Designing a minibinder against a Pseudomonas LuxR family transcriptional regulator

Target sequence: MVIHCQLSISPIIWDEELFRDTPEIWAGNQANGLNYGWSQSVHDTKGVVSILSLARSCPPLTEDEFEDKAAGVLWLCNQLHTSMTTRYLPRHVEQAQPHRLSARESEVLKWTAEGKTAFDIGMILSLTTRTVNFHISSAIRKMGANNKTSAVVIATKSGLL

Starting binder: QSFFFRFRHGGEDVLVFQMAPPGDAESLEALRRRALAEQLERALRSSGDYVEAAVDDPEVEAEVRRLVRRALDSQ

Here is the predicted structure of the unmutated complex.
Amino acid sequence: MVIHCQLSISPIIWDEELFRDTPEIWAGNQANGLNYGWSQSVHDTKGVVSILSLARSCPPLTEDEFEDKAAGVLWLCNQLHTSMTTRYLPRHVEQAQPHRLSARESEVLKWTAEGKTAFDIGMILSLTTRTVNFHISSAIRKMGANNKTSAVVIATKSGLL
Amino acid sequence: QSFFFRFRHGGEDVLVFQMAPPGDAESLEALRRRALAEQLERALRSSGDYVEAAVDDPEVEAEVRRLVRRALDSQ
């Protein structure tokens, strides 16, 4: 369980084997009415990990219910992660105008809008792929976006590209 | 940091959210163990059809309630 969760964002349904290294937690869960559950994780580029667990005493989780709720649980996990990291991580002093991008961020976002990969952008700008990805992540944060596609849309509508 | 929520959805469901910032020495499994222990403590004291946050921060509690309510309304 631990190795899978460290390397995966897939949800995990609880069972006794999952808790084999901590059987006291499993037993405590059973005794307190947390008999059926699952966990969803989110890992971000800053190394922050969030885990959302949902549990109940009954009924057991069916495959149909799991499939019906999986997208909503993932959405909620991401929303909570974003909201809580914003509140509990040390704030950087961002520019007073949140729609300001550095010259490199603007260049990288412009090429992203034209469909270039981070590797392609690195070739164009003589930067490593890692450096390009750093600028993309910074631009996403500065635009208040959830991903690069949203960042491009916001930046374009704001006249920054 | 750990946040604890309880809500009703066809039964008495419990929801726990945990977040580990960078540099935390705790493993993913340790985070899950801590959340479940906090959940047990809160479950013994909770009732009703709403989220109960296990954090002494009213603004966090309000934000959590808002997000959970939106998720329930989309169901």

Every structure and outcome here is a computed prediction, with no measured affinity behind it.

What happens with phenylalanine in place of the binder's Met19, a strand residue lying against target Val48, Met84 and Thr85? Predicted binding is about unchanged, so the starting design remains the template, the best design so far. The ring meets the same residues, suggesting that this largely nonpolar patch accepts either side chain.

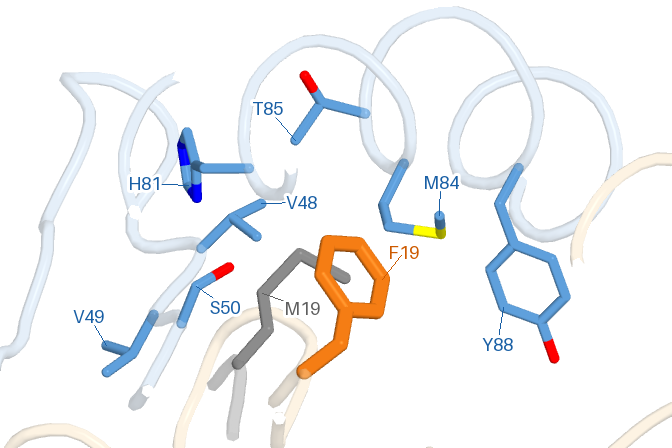
Phenylalanine (orange) in place of Met19 (gray, overlaid from the old binder), near target Val48, Met84 and Thr85 (blue). The close-ups each come from a single predicted structure, whose polar contacts are dashed; only those that persist from model to model count as bonds in the text.

What about tyrosine in place of both Phe3 and Leu36, with tryptophan in place of Leu44? Strand residue Phe3 rests on target Met84 and Tyr88. In the first helix, Leu36 contacts target Trp14, Phe19 and Ile25, and Leu44 grazes target Asn32. The predicted effect is neutral, and the template stays. Tyr3 keeps only target Tyr88, Tyr36 retains target Ile25 and hydrogen-bonds to Asn29, and Trp44 lies on target Asn32 and Gly33. Gains and losses may cancel.

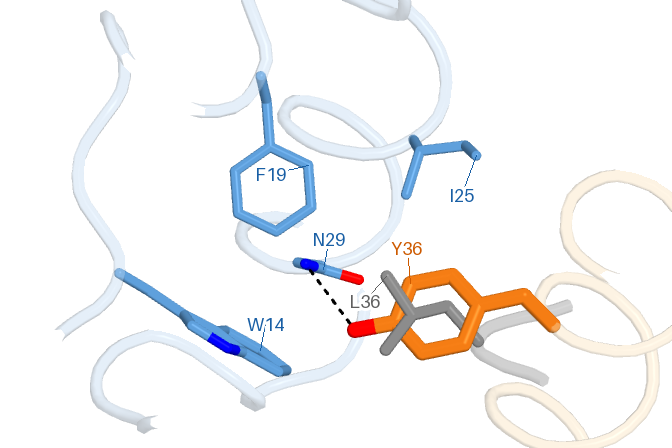
Tyrosine in place of Leu36, with target Trp14, Phe19, Ile25 and Asn29.

How does a variant fare with aspartate in place of Glu12 and Leu40, and phenylalanine in place of Val14? Loop residue Glu12 skims target Ala55 and Arg56, strand residue Val14 touches target Leu34 and pairs with the Ala55 backbone, and helical Leu40 covers target Gly28, Asn29, Asn32 and Leu34. By the model it is about as likely to bind, and it is set aside. Asp12 remains peripheral, Phe14 keeps valine's contacts, and Asp40 only brushes target Gly28. The contacts do not explain why that lost packing is tolerated.

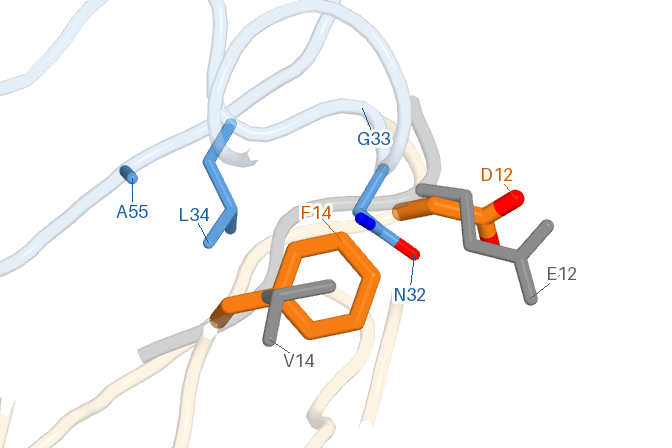
Phenylalanine in place of Val14 and aspartate in place of Glu12, old binder overlaid, near target Leu34 and Ala55.

Does glutamate in place of Ala37, a first-helix residue with no lasting target contact, matter? The predicted effect is negligible, leaving the template as it is. Glu37 finds no steady partner either, which probably explains the indifference.

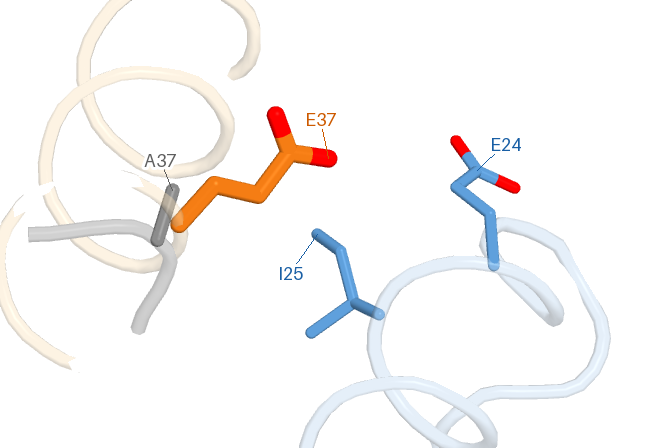
Glutamate in place of Ala37, with target Glu24 and Ile25.

And tryptophan in place of Ala20, whose backbone pairs with target Val49? Modelled binding hardly moves, and the swap is not kept. The pairing survives and the ring reaches target Ile51, but binder Leu31 leaves that residue, so one contact may simply replace another.

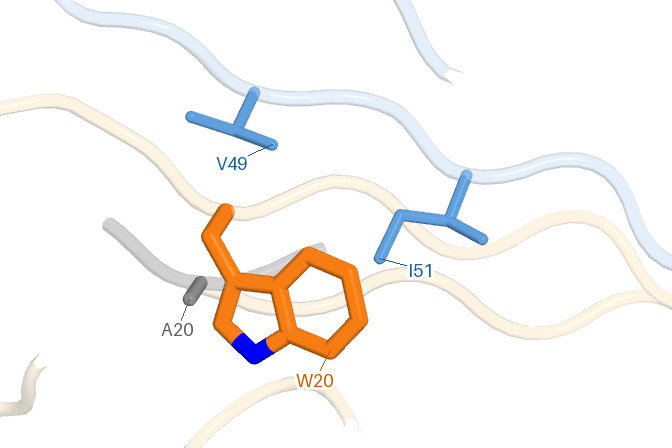
Tryptophan in place of Ala20, beside target Val49 and Ile51.

What comes of tyrosine in place of Gln1, methionine in place of Leu15 and phenylalanine in place of Val55? In the loops, Gln1 rests on target Tyr88 and Val55 just reaches it, while strand residue Leu15 meets target Leu52. The predicted effect is negative, and the template holds. The variant has no reliable modelled placement, so neither new contacts nor a responsible swap can be identified.

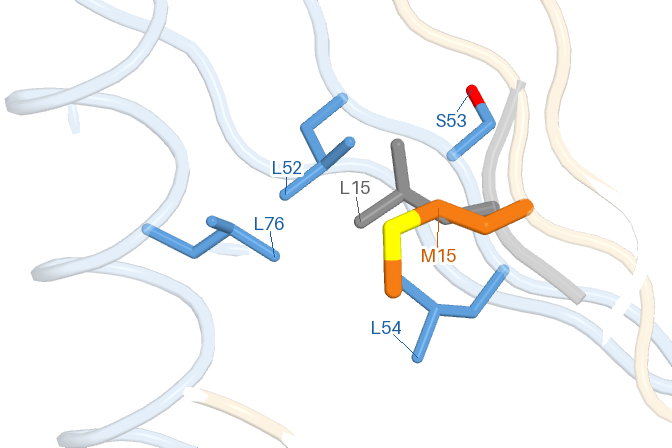
Methionine in place of Leu15, with target Leu52, Ser53, Leu54 and Leu76.

What does phenylalanine in place of Leu36 do, where leucine touches target Trp14, Phe19 and Ile25? Predicted binding stays level, and leucine remains. The ring keeps only target Trp14. Together with the tyrosine variant, this suggests that an aromatic residue is tolerated here without adding anything.

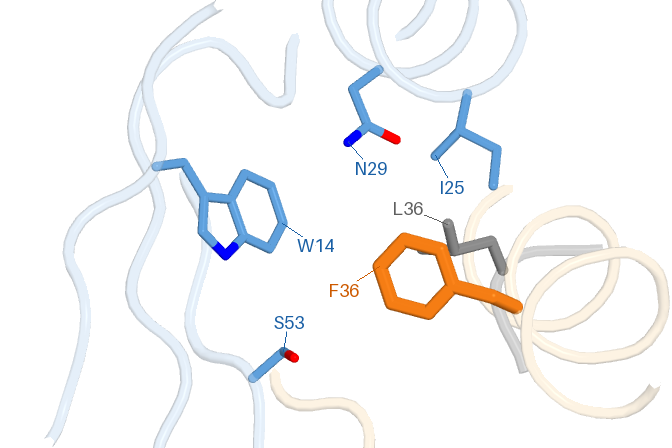
Phenylalanine in place of Leu36, old binder overlaid, near target Trp14 and Ile25.

How about glutamate in place of Asp57, aspartate in place of Glu59 and glutamine in place of Val68? Loop residue Asp57 and second-helix residue Glu59 form salt bridges with target Arg87, and Val68, further along that helix, grazes target Leu76. This variant is less likely to bind, by the model, and is dropped. Its position on the target is uncertain. Altered reach of the acids or a polar group beside target Leu76 could be responsible, but the swaps cannot be separated.

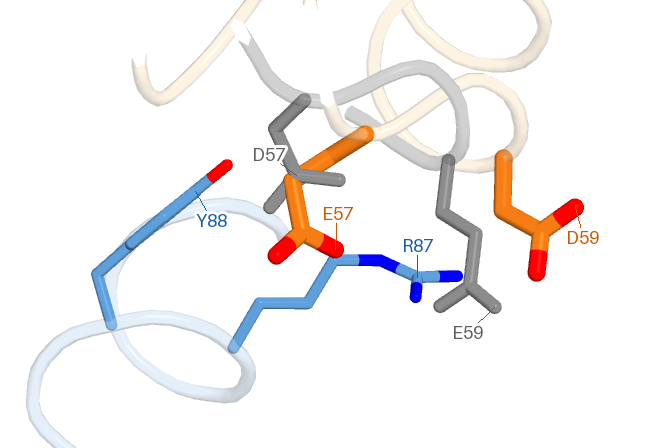
Glutamate in place of Asp57 and aspartate in place of Glu59, with target Arg87 and Tyr88.

What follows from aspartate in place of Ala54, a loop residue without a steady target partner? The swap is predicted to stabilize the complex, and this variant becomes the template. Asp54 has no steady partner either. Elsewhere, binder Phe5 gains target Met84, and binder Asp13 forms a salt bridge with target Lys69 while nearing the like-charged Glu65. Any benefit seems indirect, and the contacts do not reveal its route.

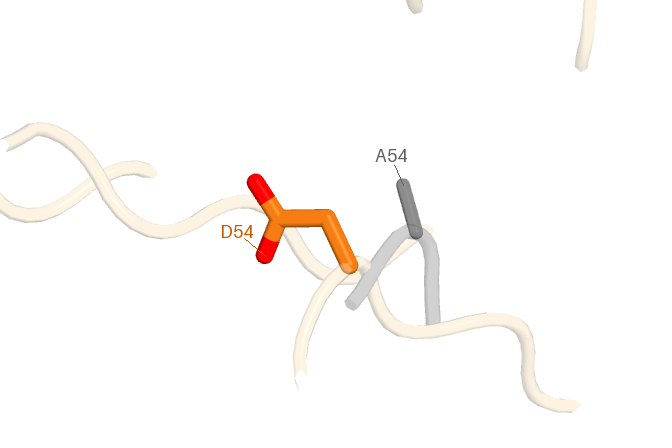
Aspartate in place of Ala54, old binder overlaid, with no target residue close enough to draw.

What about leucine in place of Met19, arginine in place of Pro21 and glutamine in place of Leu44? Met19 lies on target Val48 and Met84, loop residue Pro21 has no regular contact, and Leu44 rests on target Asn32 and Leu34. The predicted effect is strongly positive, and all three swaps enter the template.

The binder shifts on the target. Leu19 now pairs with the backbone of target Val49, and Arg21 with that of target Gly47. Gln44 lies against target Gly28 and Asn32 and hydrogen-bonds to Asn29 and the Ile25 backbone. An amide plausibly suits that polar surface, and replacing proline frees a backbone NH for bonding, but no swap can be credited alone.

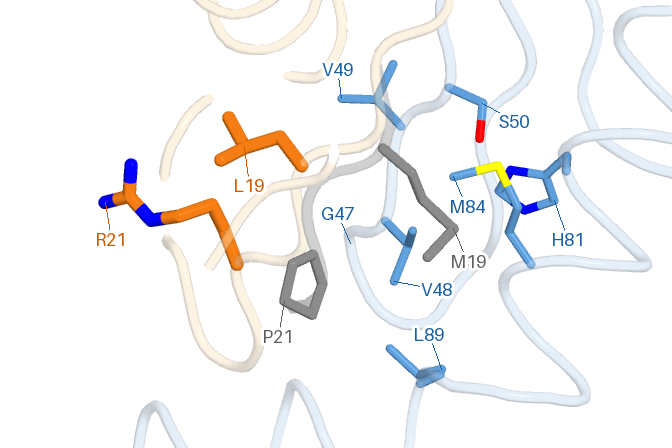
Leucine in place of Met19 and arginine in place of Pro21, with target Gly47, Val48, Val49 and Met84.

Does valine in place of Ala35, which now sets the first helix against target Ile51, make a difference? Hardly any is predicted, so alanine stays. Valine touches the same residue, and its extra bulk apparently fits without benefit.

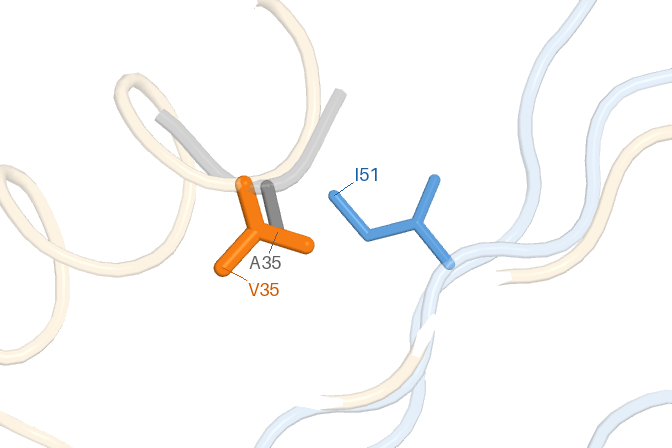
Valine in place of Ala35, old binder overlaid, beside target Ile51.

And valine in place of Leu36, which in this template contacts target Phe19 and Ile51? The swap is predicted to destabilize the complex greatly and is discarded. Val36 touches target Trp14 and Phe19 but not Ile51, while binder Leu28 loses target His43 and binder Leu40 loses target Ile25. Since larger rings were tolerated, albeit in the earlier pose, valine may be too short to seat the helix. Its branching near the backbone also suits helices less well.

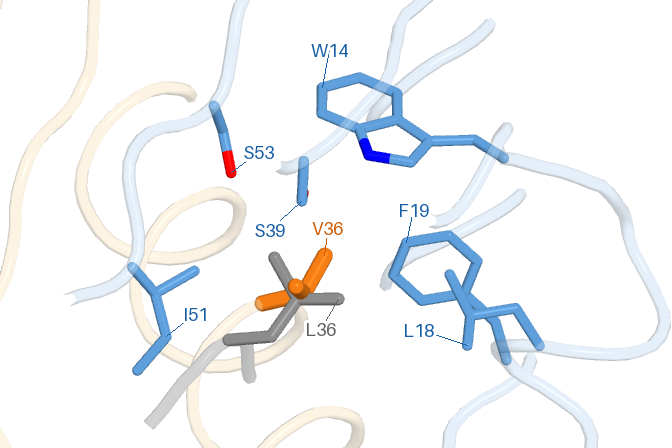
Valine in place of Leu36, with target Trp14, Phe19 and Ile51.

What happens with glutamine in place of Ala35, alanine in place of Val55 and lysine in place of Gln75? Ala35 contacts target Ile51, Val55 lies against target Arg91, and the terminal Gln75 skims target Lys69. By the model, this variant is far less likely to bind, so the template is retained. Gln35 still meets target Ile51, while Ala55 and Lys75 have no lasting contacts. A polar group on a nonpolar surface, lost loop packing or repulsion between lysines could each contribute.

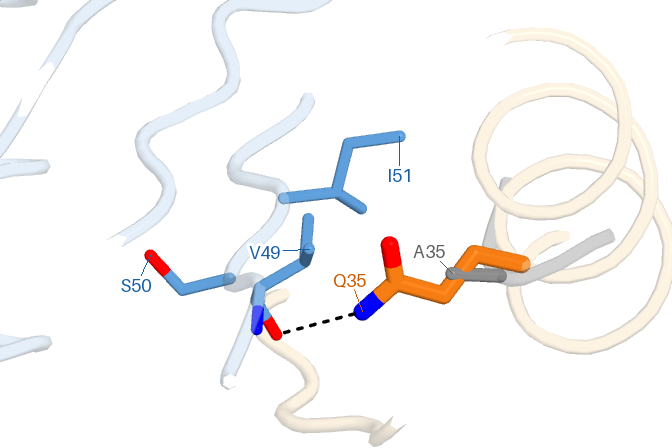
Glutamine in place of Ala35, with target Val49, Ser50 and Ile51.

How does the binder take glutamate in place of Phe5, phenylalanine in place of Leu15 and aspartate in place of Glu59? Strand residue Phe5 and Glu59 lack steady target contacts in this template, whereas Leu15 touches target Ser53 and pairs with its backbone. The predicted effect is strongly negative, and none is adopted. Phe15 loses the pairing and only brushes target Leu52 and Ser53, Glu5 grazes target Met84, and Asp59 stays unengaged. Weakened strand pairing or a charge near nonpolar surface may be the cause, though neither is tested alone.

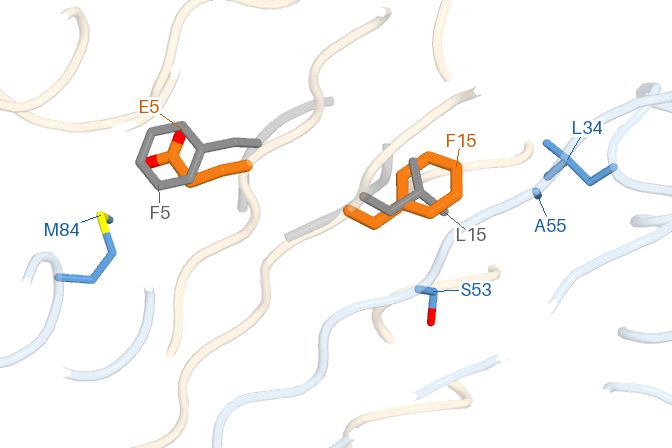
Phenylalanine in place of Leu15 and glutamate in place of Phe5, old binder overlaid, near target Ser53 and Met84.

What does asparagine in place of Gln18 do, where this strand residue touches target Val48 and Met84 and hydrogen-bonds to Ser50 and Thr85? The model finds the variant more likely to bind, making it the template. Asn18 pairs with the backbone of target Ile51. Binder Leu19 gains target Ser50, Asp13 gains target Leu54, and Ala53 gains target Tyr88. The shorter side chain may favor a strand alignment that packs its neighbors better.

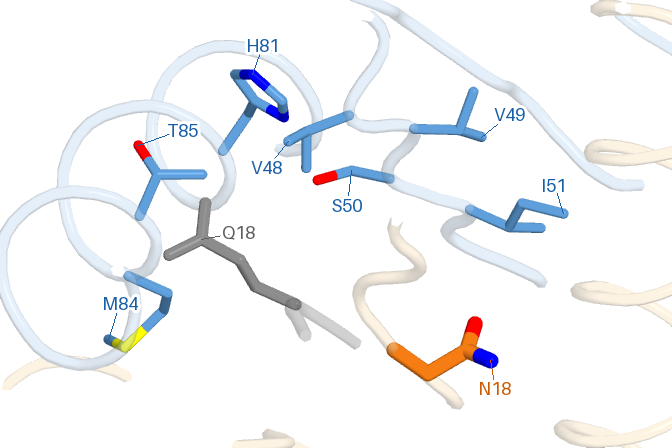
Asparagine in place of Gln18, with target Val48, Ser50, Ile51, Met84 and Thr85.

What about isoleucine in place of Val16, which pairs with the backbone of target Ser53? Predicted binding is essentially the same, and valine is kept. Ile16 preserves the pairing and reaches target Leu34, while binder Glu63 loses its hydrogen bond to target Ser83. Both side chains suit a strand, and the backbone bond probably matters more.

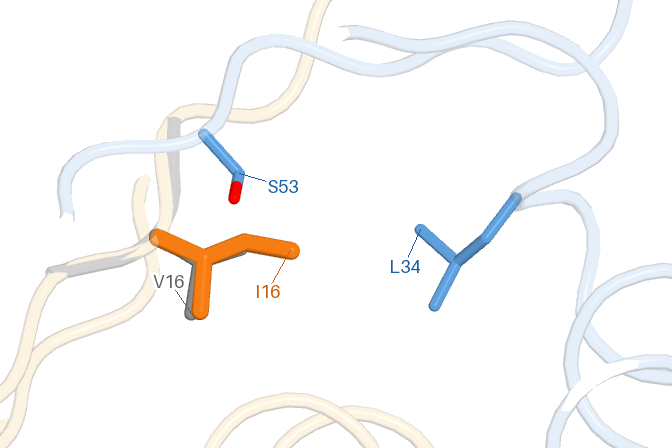
Isoleucine in place of Val16, with target Leu34 and Ser53.

What comes of valine in place of Phe3 and leucine in place of both Glu41 and Arg70? Phe3 covers target Met84 and Tyr88, first-helix Glu41 touches target Ile25 near the like-charged Glu24, and second-helix Arg70 lies on target Trp75. The swaps are predicted to destabilize the complex severely and are not taken up. The binder moves: Val3 loses its contacts, Leu41 only skims target Ile25, Leu70 keeps target Trp75, and binder Asp13 loses its salt bridge to target Arg56. Removing the ring is a plausible cause, since the variant with tyrosine there held level, but it is not isolated.

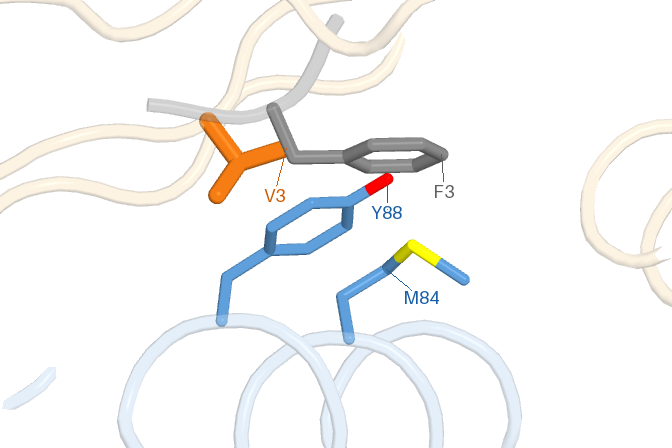
Valine in place of Phe3, with target Met84 and Tyr88.

The best design overall carries Asn18, Leu19, Arg21, Gln44 and Asp54. By the model, it is far more likely to bind than the starting design, and its interface is predicted with confidence.

Final binder: QSFFFRFRHGGEDVLVFNLARPGDAESLEALRRRALAEQLERAQRSSGDYVEADVDDPEVEAEVRRLVRRALDSQ

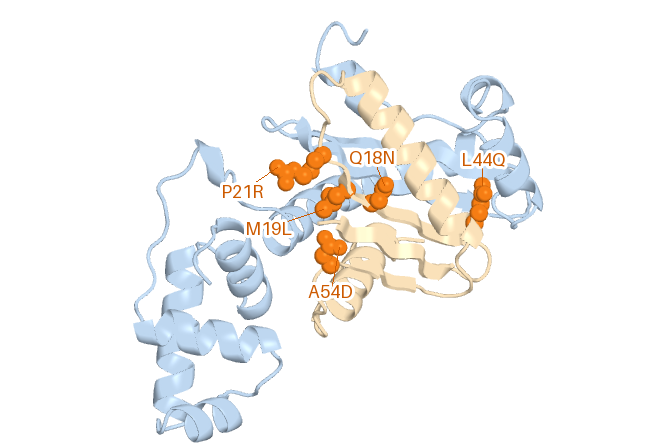
The final complex, with the target pale blue, the binder pale orange and the side chains that differ from the start as orange spheres.

So what does this target want from a binder? The predictions favor a strand whose positions 14, 16, 18 and 20 pair with the backbone of target Ala55, Ser53, Ile51 and Val49, with asparagine preferred to glutamine at 18. Nonpolar binder residues Phe3, Phe5, Leu15, Phe17, Leu19 and Val60 cover the surface formed by target Leu52, Leu54, Leu80, Met84 and Tyr88.

In the binder's first helix, the favored pattern is a small nonpolar residue at 35, leucine at 36 against target Phe19 and Ile51, and glutamine at 44 beside target Asn29. The second helix lays Leu67, Val68, Arg70 and Ala71 over target Trp75 and Leu76. Binder acids at 13, 57 and 63 meet target Arg56, Lys69 and Arg87, and aspartate at 54 appears to help indirectly.

The clearest thing to avoid is shortening binder Leu36 to valine. Less certainly, because those swaps came in groups, the predictions argue against losing the ring at 3, a charge at 5, replacing Leu15 and a polar residue at 35 or 68. Simply enlarging a nonpolar side chain brings no predicted gain wherever it is tried alone.